# Reading a nanobody interface on a reverse transcriptase-like protein

The surface covered by this nanobody lay where helices meet a strand on a reverse transcriptase-like protein from a Chloroflexota bacterium. It offered hydrophobic side chains, exposed backbone and several charged residues.

Target sequence: MIEITLVFEGGSRGNPGAGFGRYAIIKGNQRTVTHLEFGGTMTTPEAEYDTLITALETLVHQERASETALTIQGSSQLVVNQLKGIWRTREVRLRHRFDRVSDLLGQFRSVRLSRIPRERVTRLLKH

Starting nanobody: QVQLAESGGGLVQPGGSLRLSCSASGGKFSSYDMGWYRQAPGKQRELVASIHRQFSDVTNYADSVKGRFTISRDNVEKRVYLEMNNLKPEDTAVYYCNARREILDYWGQGTQVTVSS

Predicted complex (target, then binder):
């Protein structure tokens, strides 16, 4: 059983504005942080979702997802609550992203999702 | 359409443990919230535990089983488990596996759990 922790955050400059994101892949004692710059104009939730999607696609491609227990951590109330089904995802742009995340998550053996304080996300995503 | 099959029921002494298993076929397993319900003779079917379709740590438990029972899922094997510890005579019932997506509910045929001296 492979155990991986994924920490992610995203944002936009202006909301809407230029989107960006960061994510960390933590496996045992190893931690790698990836920085992303998205083109175009996007909202903060869109950037948060796109960061998560990019990280999940990387994990599915590079790891044996069916043998992986994945823990996802982030500070986004909207993304976490939508993925958990606490809040509905009604916006078409977010629904498309929600559906993509759901498809990717189904490829892992098990997935845990927790919301952690933004300060902790920032600390985990520092190099 | 989802078909559900429970196993692992049986007779056990008070304080004992059992592990129920539910296999799912048909449909997309990761699309369903999964749950265990139970029904004792003369009583209404009640929720025992449920687990989110995607996130294994998003769970609900009946107050009467908290700390004793654990629900889990395996998305690769398409199975849901109920680990039952410190069993009591009050836990005696037929246990049913449930798969839920929006308004759709699917049920297994049930497995008997009997806790008796």
């Amino acid at each position: 059983m492979i155990e991986i922790t994924l920490v992610f955050e995203g944002g936009s400059r202006g909301n809407p504005g230029a989107g960006f994101g960061r994510y960390a892949i933590i496996k045992g004692n190893q931690r790698t942080v990836t920085h992303l710059e998205f083109g175009g104009t996007m909202t903060t939730p869109e950037a948060e979702y796109d960061t998560l999607i990019t990280a999940l696609e990387t994990l599915v491609h590079q790891e044996r997802a069916s043998e992986t227990a994945l823990t996802i951590q982030g500070s986004s109330q909207l993304v976490v609550n939508q993925l958990k089904g606490i809040w509905r995802t009604r916006e078409v742009r977010l629904r498309h992203r929600f559906d993509r995340v759901s498809d990717l998550l189904g490829q892992f053996r098990s997935v845990r999702l927790s919301r952690i304080p933004r300060e902790r996300v920032t600390r985990l995503l520092k190099h | 359409q989802v078909q559900l099959a429970e196993s692992g029921g049986g007779l056990v002494q008070p304080g004992g443990s059992l592990r129920l298993s539910c296999s799912a076929s048909g449909g997309k397993f990761s699309s369903y919230d999964m749950g265990w319900y139970r029904q004792a003779p003369g009583k209404q079917r009640e929720l025992v535990a449920s687990i989110h379709r995607q996130f294994s740590d998003v769970t609900n438990y009946a107050d009467s089983v908290k700390g004793r029972f654990t629900i889990s899922r395996d998305n690769v094997e398409k199975r849901v488990y109920l680990e039952m510890n410190n069993l009591k005579p009050e836990d005696t019932a037929v246990y049913y596996c449930n798969a839920r997506r929006e308004i759709l509910d699917y049920w297994g045929q049930g497995t008997q759990v009997t806790v008796s001296s």

Numbering runs sequentially along each chain, rather than by an antibody scheme. The binder's CDR2 loop lay across target L83, K84, L105 and the V111 to L113 strand. Binder K28 in CDR1 paired with target D103, while framework residues D74, N75 and V76 met target R109.

All structures and binding outcomes here were computed, and none was checked by experiment. Each round altered the baseline, meaning the best design up to that point.

## 1. H52→A

The change modeled here was H52→A, and it appeared to impair binding. In CDR2, histidine had rested against target K84 and hydrogen-bonded to its backbone. Alanine's methyl group can form no such bond, a plausible explanation, although the variant could not be placed reliably.

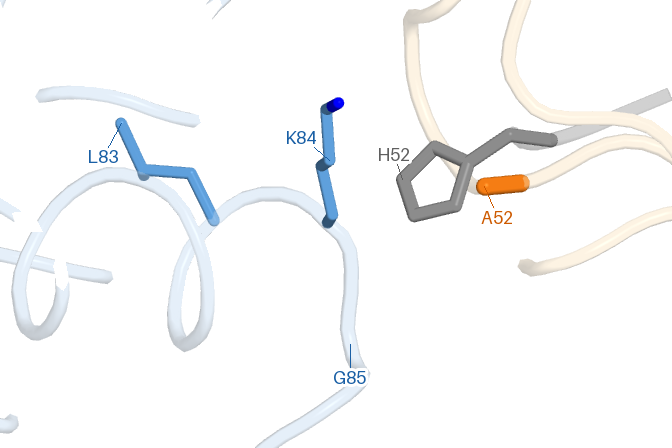
H52→A near target L83, K84 and G85, with the old side chain gray, the new one orange and target residues blue. Only one of the repeated predictions is pictured each time, with dashes for its possible hydrogen bonds; the text counts only contacts that most of the models share.

## 2. H52→P and S56→N

The H52→P, S56→N mutant looked like a step backward in the prediction. Proline removed the histidine that bonded to target K84, and asparagine replaced a CDR2 serine bonded to target V111's backbone. With no dependable model of the complex, neither change could be singled out.

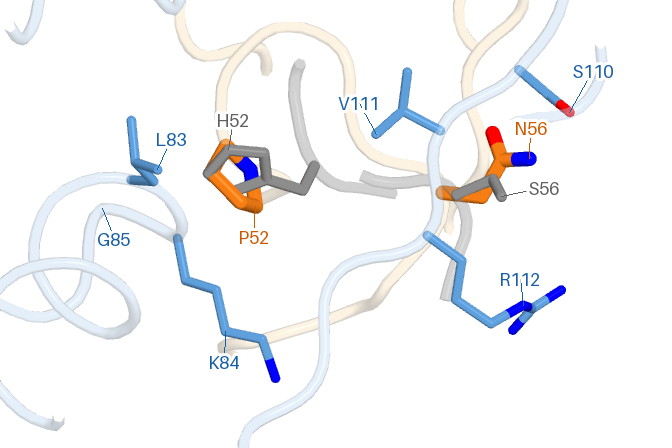
H52→P and S56→N near target K84, S110, V111 and R112.

## 3. S56→E

The predicted grip of the S56→E variant tightened. Glutamate gave up serine's side-chain bond to target V111 but kept the backbone pairing. It also hydrogen-bonded to target S110, packed against S110 and R112, and formed a salt bridge with R112. A longer, negative side chain seemed well suited to that arginine, and E56 joined the baseline.

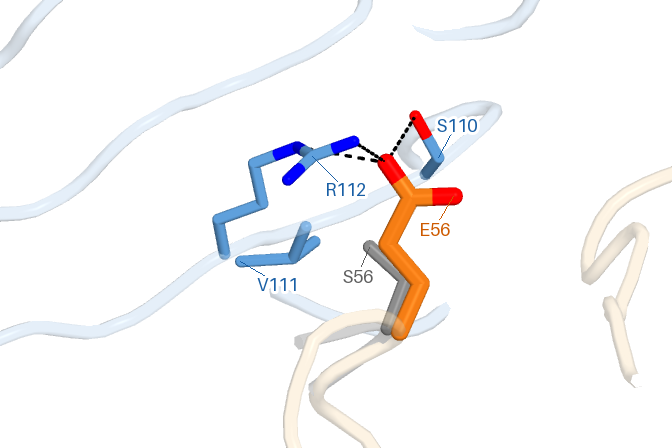
S56→E beside target S110, V111 and R112.

## 4. F55→Y and E56→I

Together, F55→Y and E56→I were expected to lower affinity. Binder F55 had nestled among target L83, K84, L105, V111 and L113. Tyrosine brought a hydroxyl to this largely oily patch, while isoleucine removed the charge facing target R112. Either could have hurt, and the binding geometry remained uncertain.

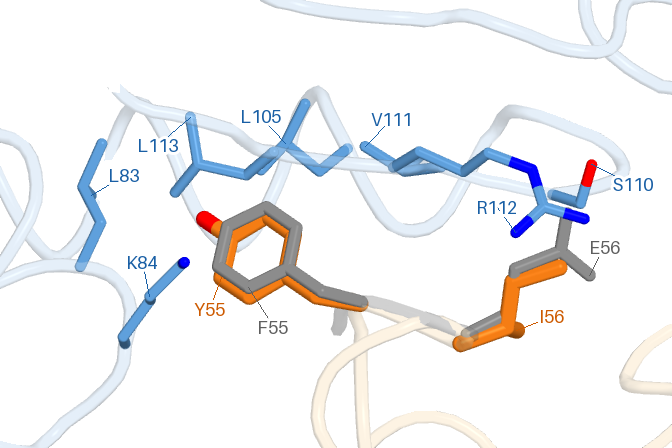
F55→Y and E56→I near target L83, L105, R112 and L113.

## 5. D57→E

Carrying D57→E, the binder was predicted to bind about as well as the baseline. This CDR2 residue still lay against target R112 and bonded to L113's backbone, and now reached target K84 for a salt bridge. However, binder E56 lost touch with target S110, perhaps offsetting the gain. D57 stayed.

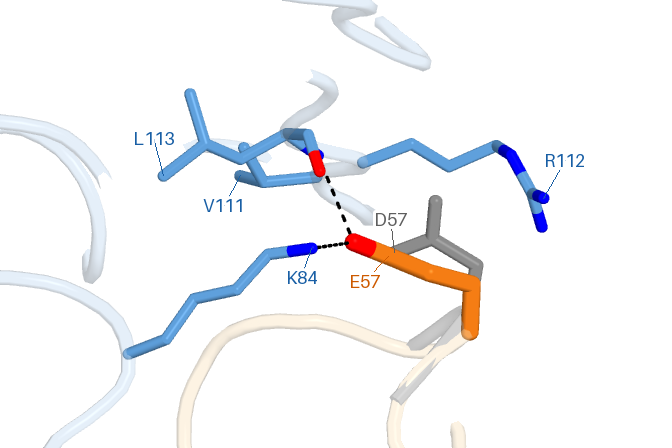
D57→E among target K84, R112 and L113.

## 6. D57→W

Modeling D57→W suggested greatly impaired binding. Aspartate had fitted beside target R112 while bonding to L113's backbone. Tryptophan may have been too bulky for that spot, but no trustworthy arrangement emerged to confirm it.

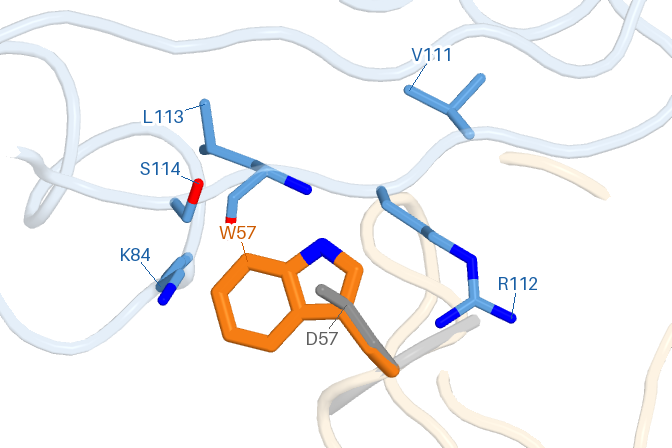
D57→W, laid onto the earlier design's pose, near target K84, R112, L113 and S114.

## 7. Q54→L

The Q54→L mutant looked like a large improvement in the model. Glutamine, in CDR2, had leaned on target L105, whereas leucine packed against both L105 and S102. Binder R53 gained a hydrogen bond to target S102, though binder E56 lost its bond to target S110. A compact nonpolar side chain probably matched this helix face better, and L54 was carried forward.

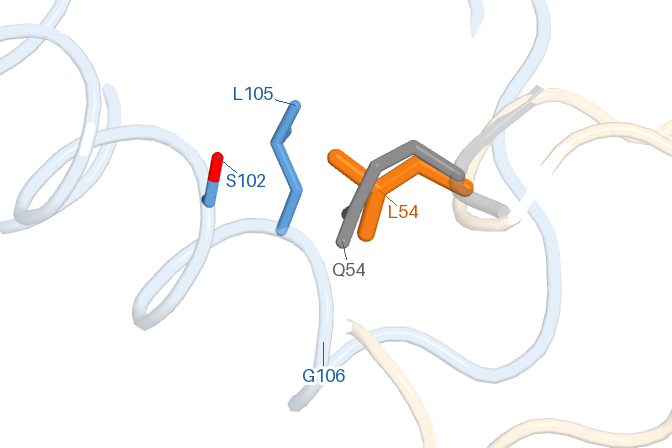
Q54→L against target S102, L105 and G106.

## 8. S30→Y

With S30→Y, the computed grip neither tightened nor loosened appreciably. This CDR1 serine had only grazed target G106. Tyrosine spread over target S102, D103 and G106 and hydrogen-bonded to D103. The contacts did not explain why this brought no benefit, and the baseline kept S30.

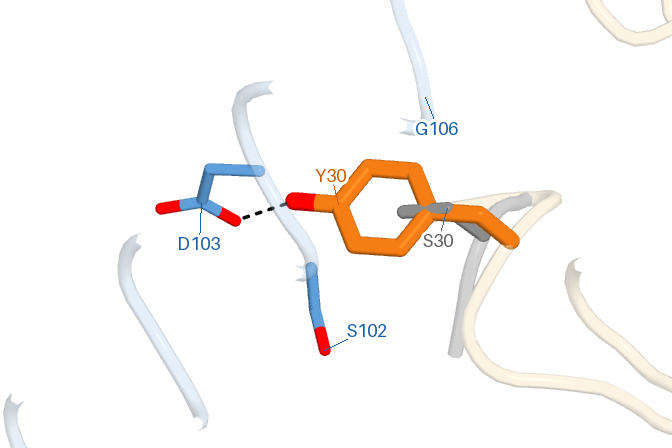
S30→Y beside target S102, D103 and G106.

## 9. E56→H

E56→H was expected to lower affinity sharply. Histidine retained the backbone pairing with target V111 and lay against S110 and R112, but the salt bridge to R112 disappeared. Alongside round 3, this suggested that negative charge mattered more here than simply filling space.

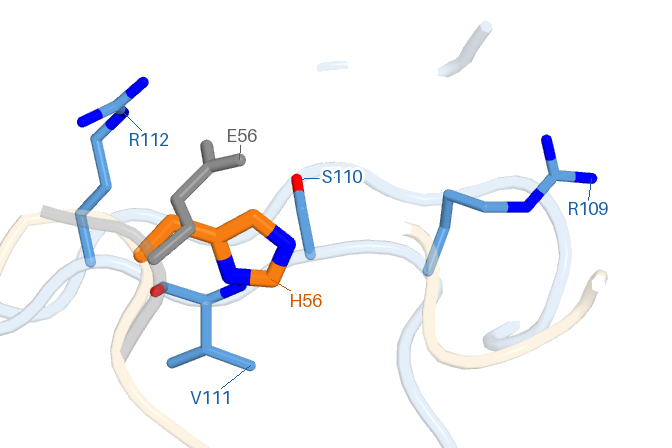
E56→H along target S110, V111 and R112.

## 10. F55→T and D57→T

Carrying F55→T and D57→T, the binder was predicted to bind far worse than the baseline. Threonine is too small to replace the ring spanning target L83, L105, V111 and L113, and the second change removed an acid beside target R112. The model settled on no clear placement, and their separate effects remained unknown.

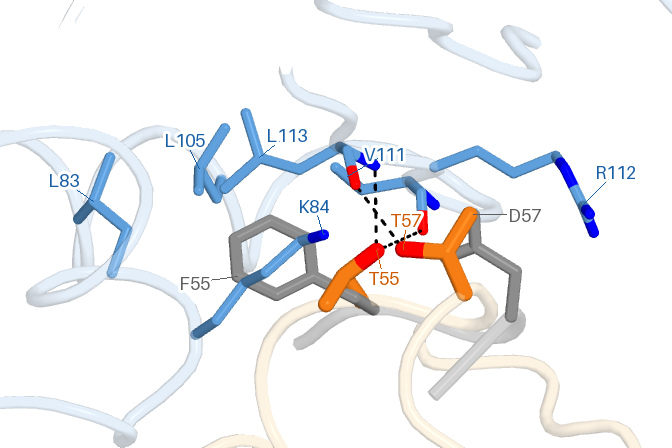
F55→T and D57→T near target L83, L105, R112 and L113.

## 11. R53→N

In the model, R53→N appeared to weaken binding. Arginine had reached from CDR2 to hydrogen-bond with target S102, while asparagine made no lasting contact with the target. It was probably too short to bridge the gap.

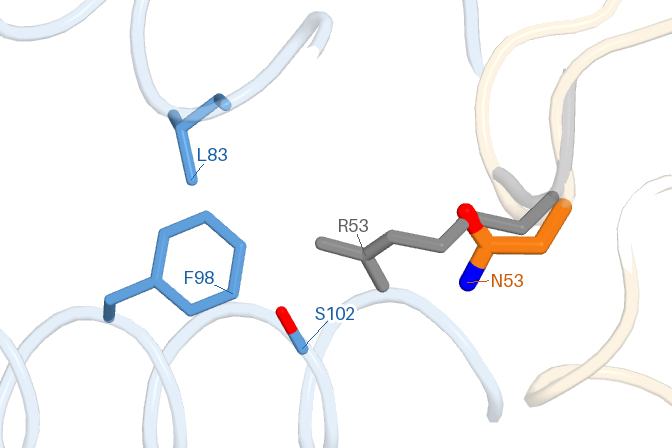
R53→N near target L83, F98 and S102.

## 12. L54→F

The L54→F mutant looked like a large step backward in the prediction. Phenylalanine touched target S102 and L105, just as leucine had. Binder D57 gained a salt bridge to target R112, but binder R53 lost its bond to target S102, and framework N75 its backbone pairing with target R109. The larger ring may have nudged the binder out of position.

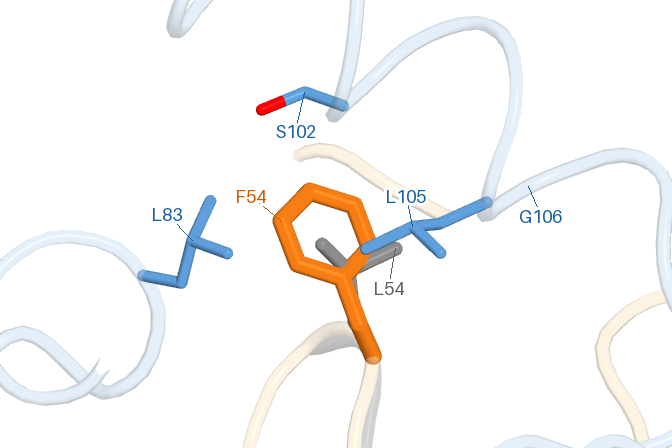
L54→F among target L83, S102, L105 and G106.

## 13. D57→N and V58→F

With D57→N and V58→F, the predicted grip tightened greatly. Asparagine stayed against target R112 and restored a hydrogen bond to L113's backbone that aspartate no longer made in the baseline. At the next CDR2 position, valine had touched target K84, and phenylalanine reached L113 as well, while binder F55 lost contact with K84. Added hydrogen bonding and hydrophobic cover could each have helped, and both changes entered the baseline together.

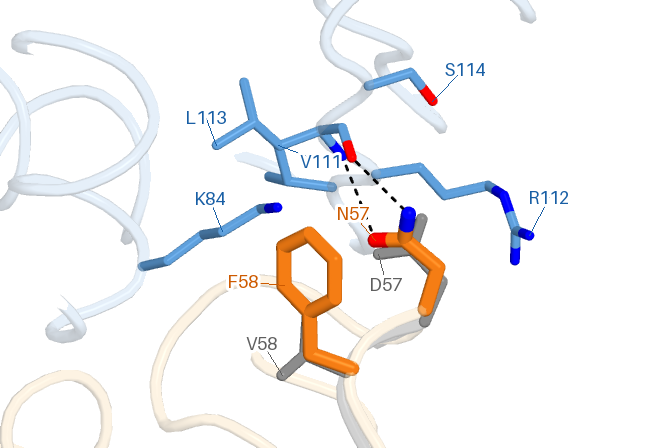
D57→N and V58→F beside target K84, R112 and L113.

## 14. H52→Y

H52→Y was expected to reduce affinity severely. Histidine had been bonding to the backbone of target L83 and K84, whereas tyrosine merely brushed K84. Binder L54 traded target S102 for V111, and binder E56 touched target S110 but lost its R112 salt bridge. Together with round 1, this suggested that histidine's size and hydrogen bonding held the loop in place.

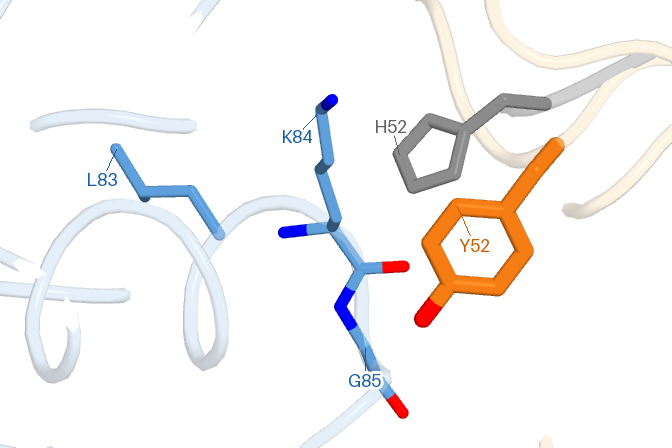
H52→Y near target L83, K84 and G85.

## 15. L54→Y and F55→W

Carrying L54→Y and F55→W, the binder was modeled as binding far worse than the baseline. Tyrosine added a hydrogen bond to target S102, and tryptophan extended to target I72 and R112 while bonding to L83's backbone. Binder E56 also bonded to target S110. Yet binder H52 stopped packing against target K84, and binder R53 lost its bond to target S102. The enlarged rings may have displaced their neighbors, though neither was tested alone.

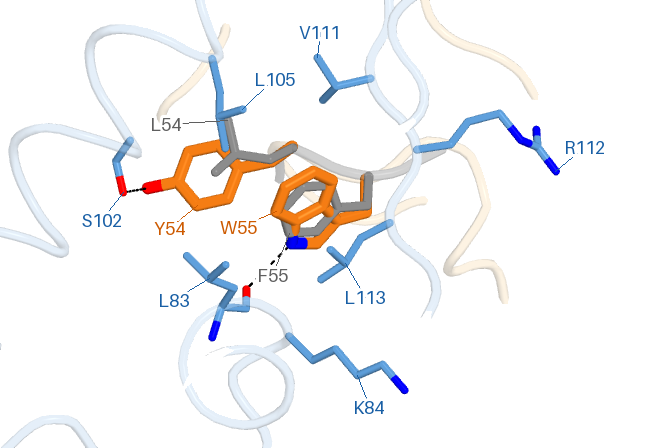
L54→Y and F55→W among target L83, S102, L105 and L113.

## What this target wants from a binder

The best design came from round 13 and carried Q54→L, S56→E, D57→N and V58→F. It was predicted to bind far better than the start, with a confidently modeled interface.

Final nanobody: QVQLAESGGGLVQPGGSLRLSCSASGGKFSSYDMGWYRQAPGKQRELVASIHRLFENFTNYADSVKGRFTISRDNVEKRVYLEMNNLKPEDTAVYYCNARREILDYWGQGTQVTVSS

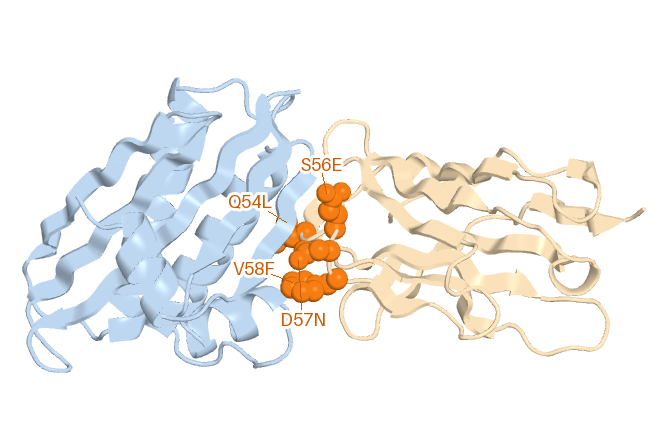
The final complex, with the target pale blue, the binder pale orange and side chains differing from the start as orange spheres.

The predictions favored a CDR2 loop with a hydrophobic center and well-placed polar groups around it. Binder H52 bonded to the target's L83 and K84 backbone, and the long R53 reached target S102. Position 54 favored leucine against target L105, and position 56 an acid facing target R112. F55 covered target L83, L105, V111 and L113, though it was never changed alone. N57 and F58, supported only as a pair, supplied an amide for target L113's backbone and a ring over K84 and L113. The salt bridges from binder K28 to target D103 and binder D74 to target R109 were present at start and finish but went untested.

The predictions argued against replacing H52, shortening R53, removing the charge at 56, or placing an aromatic ring at 54 or tryptophan at 57. Extra contacts were no guarantee of stronger predicted binding, especially when they cost neighboring residues their own.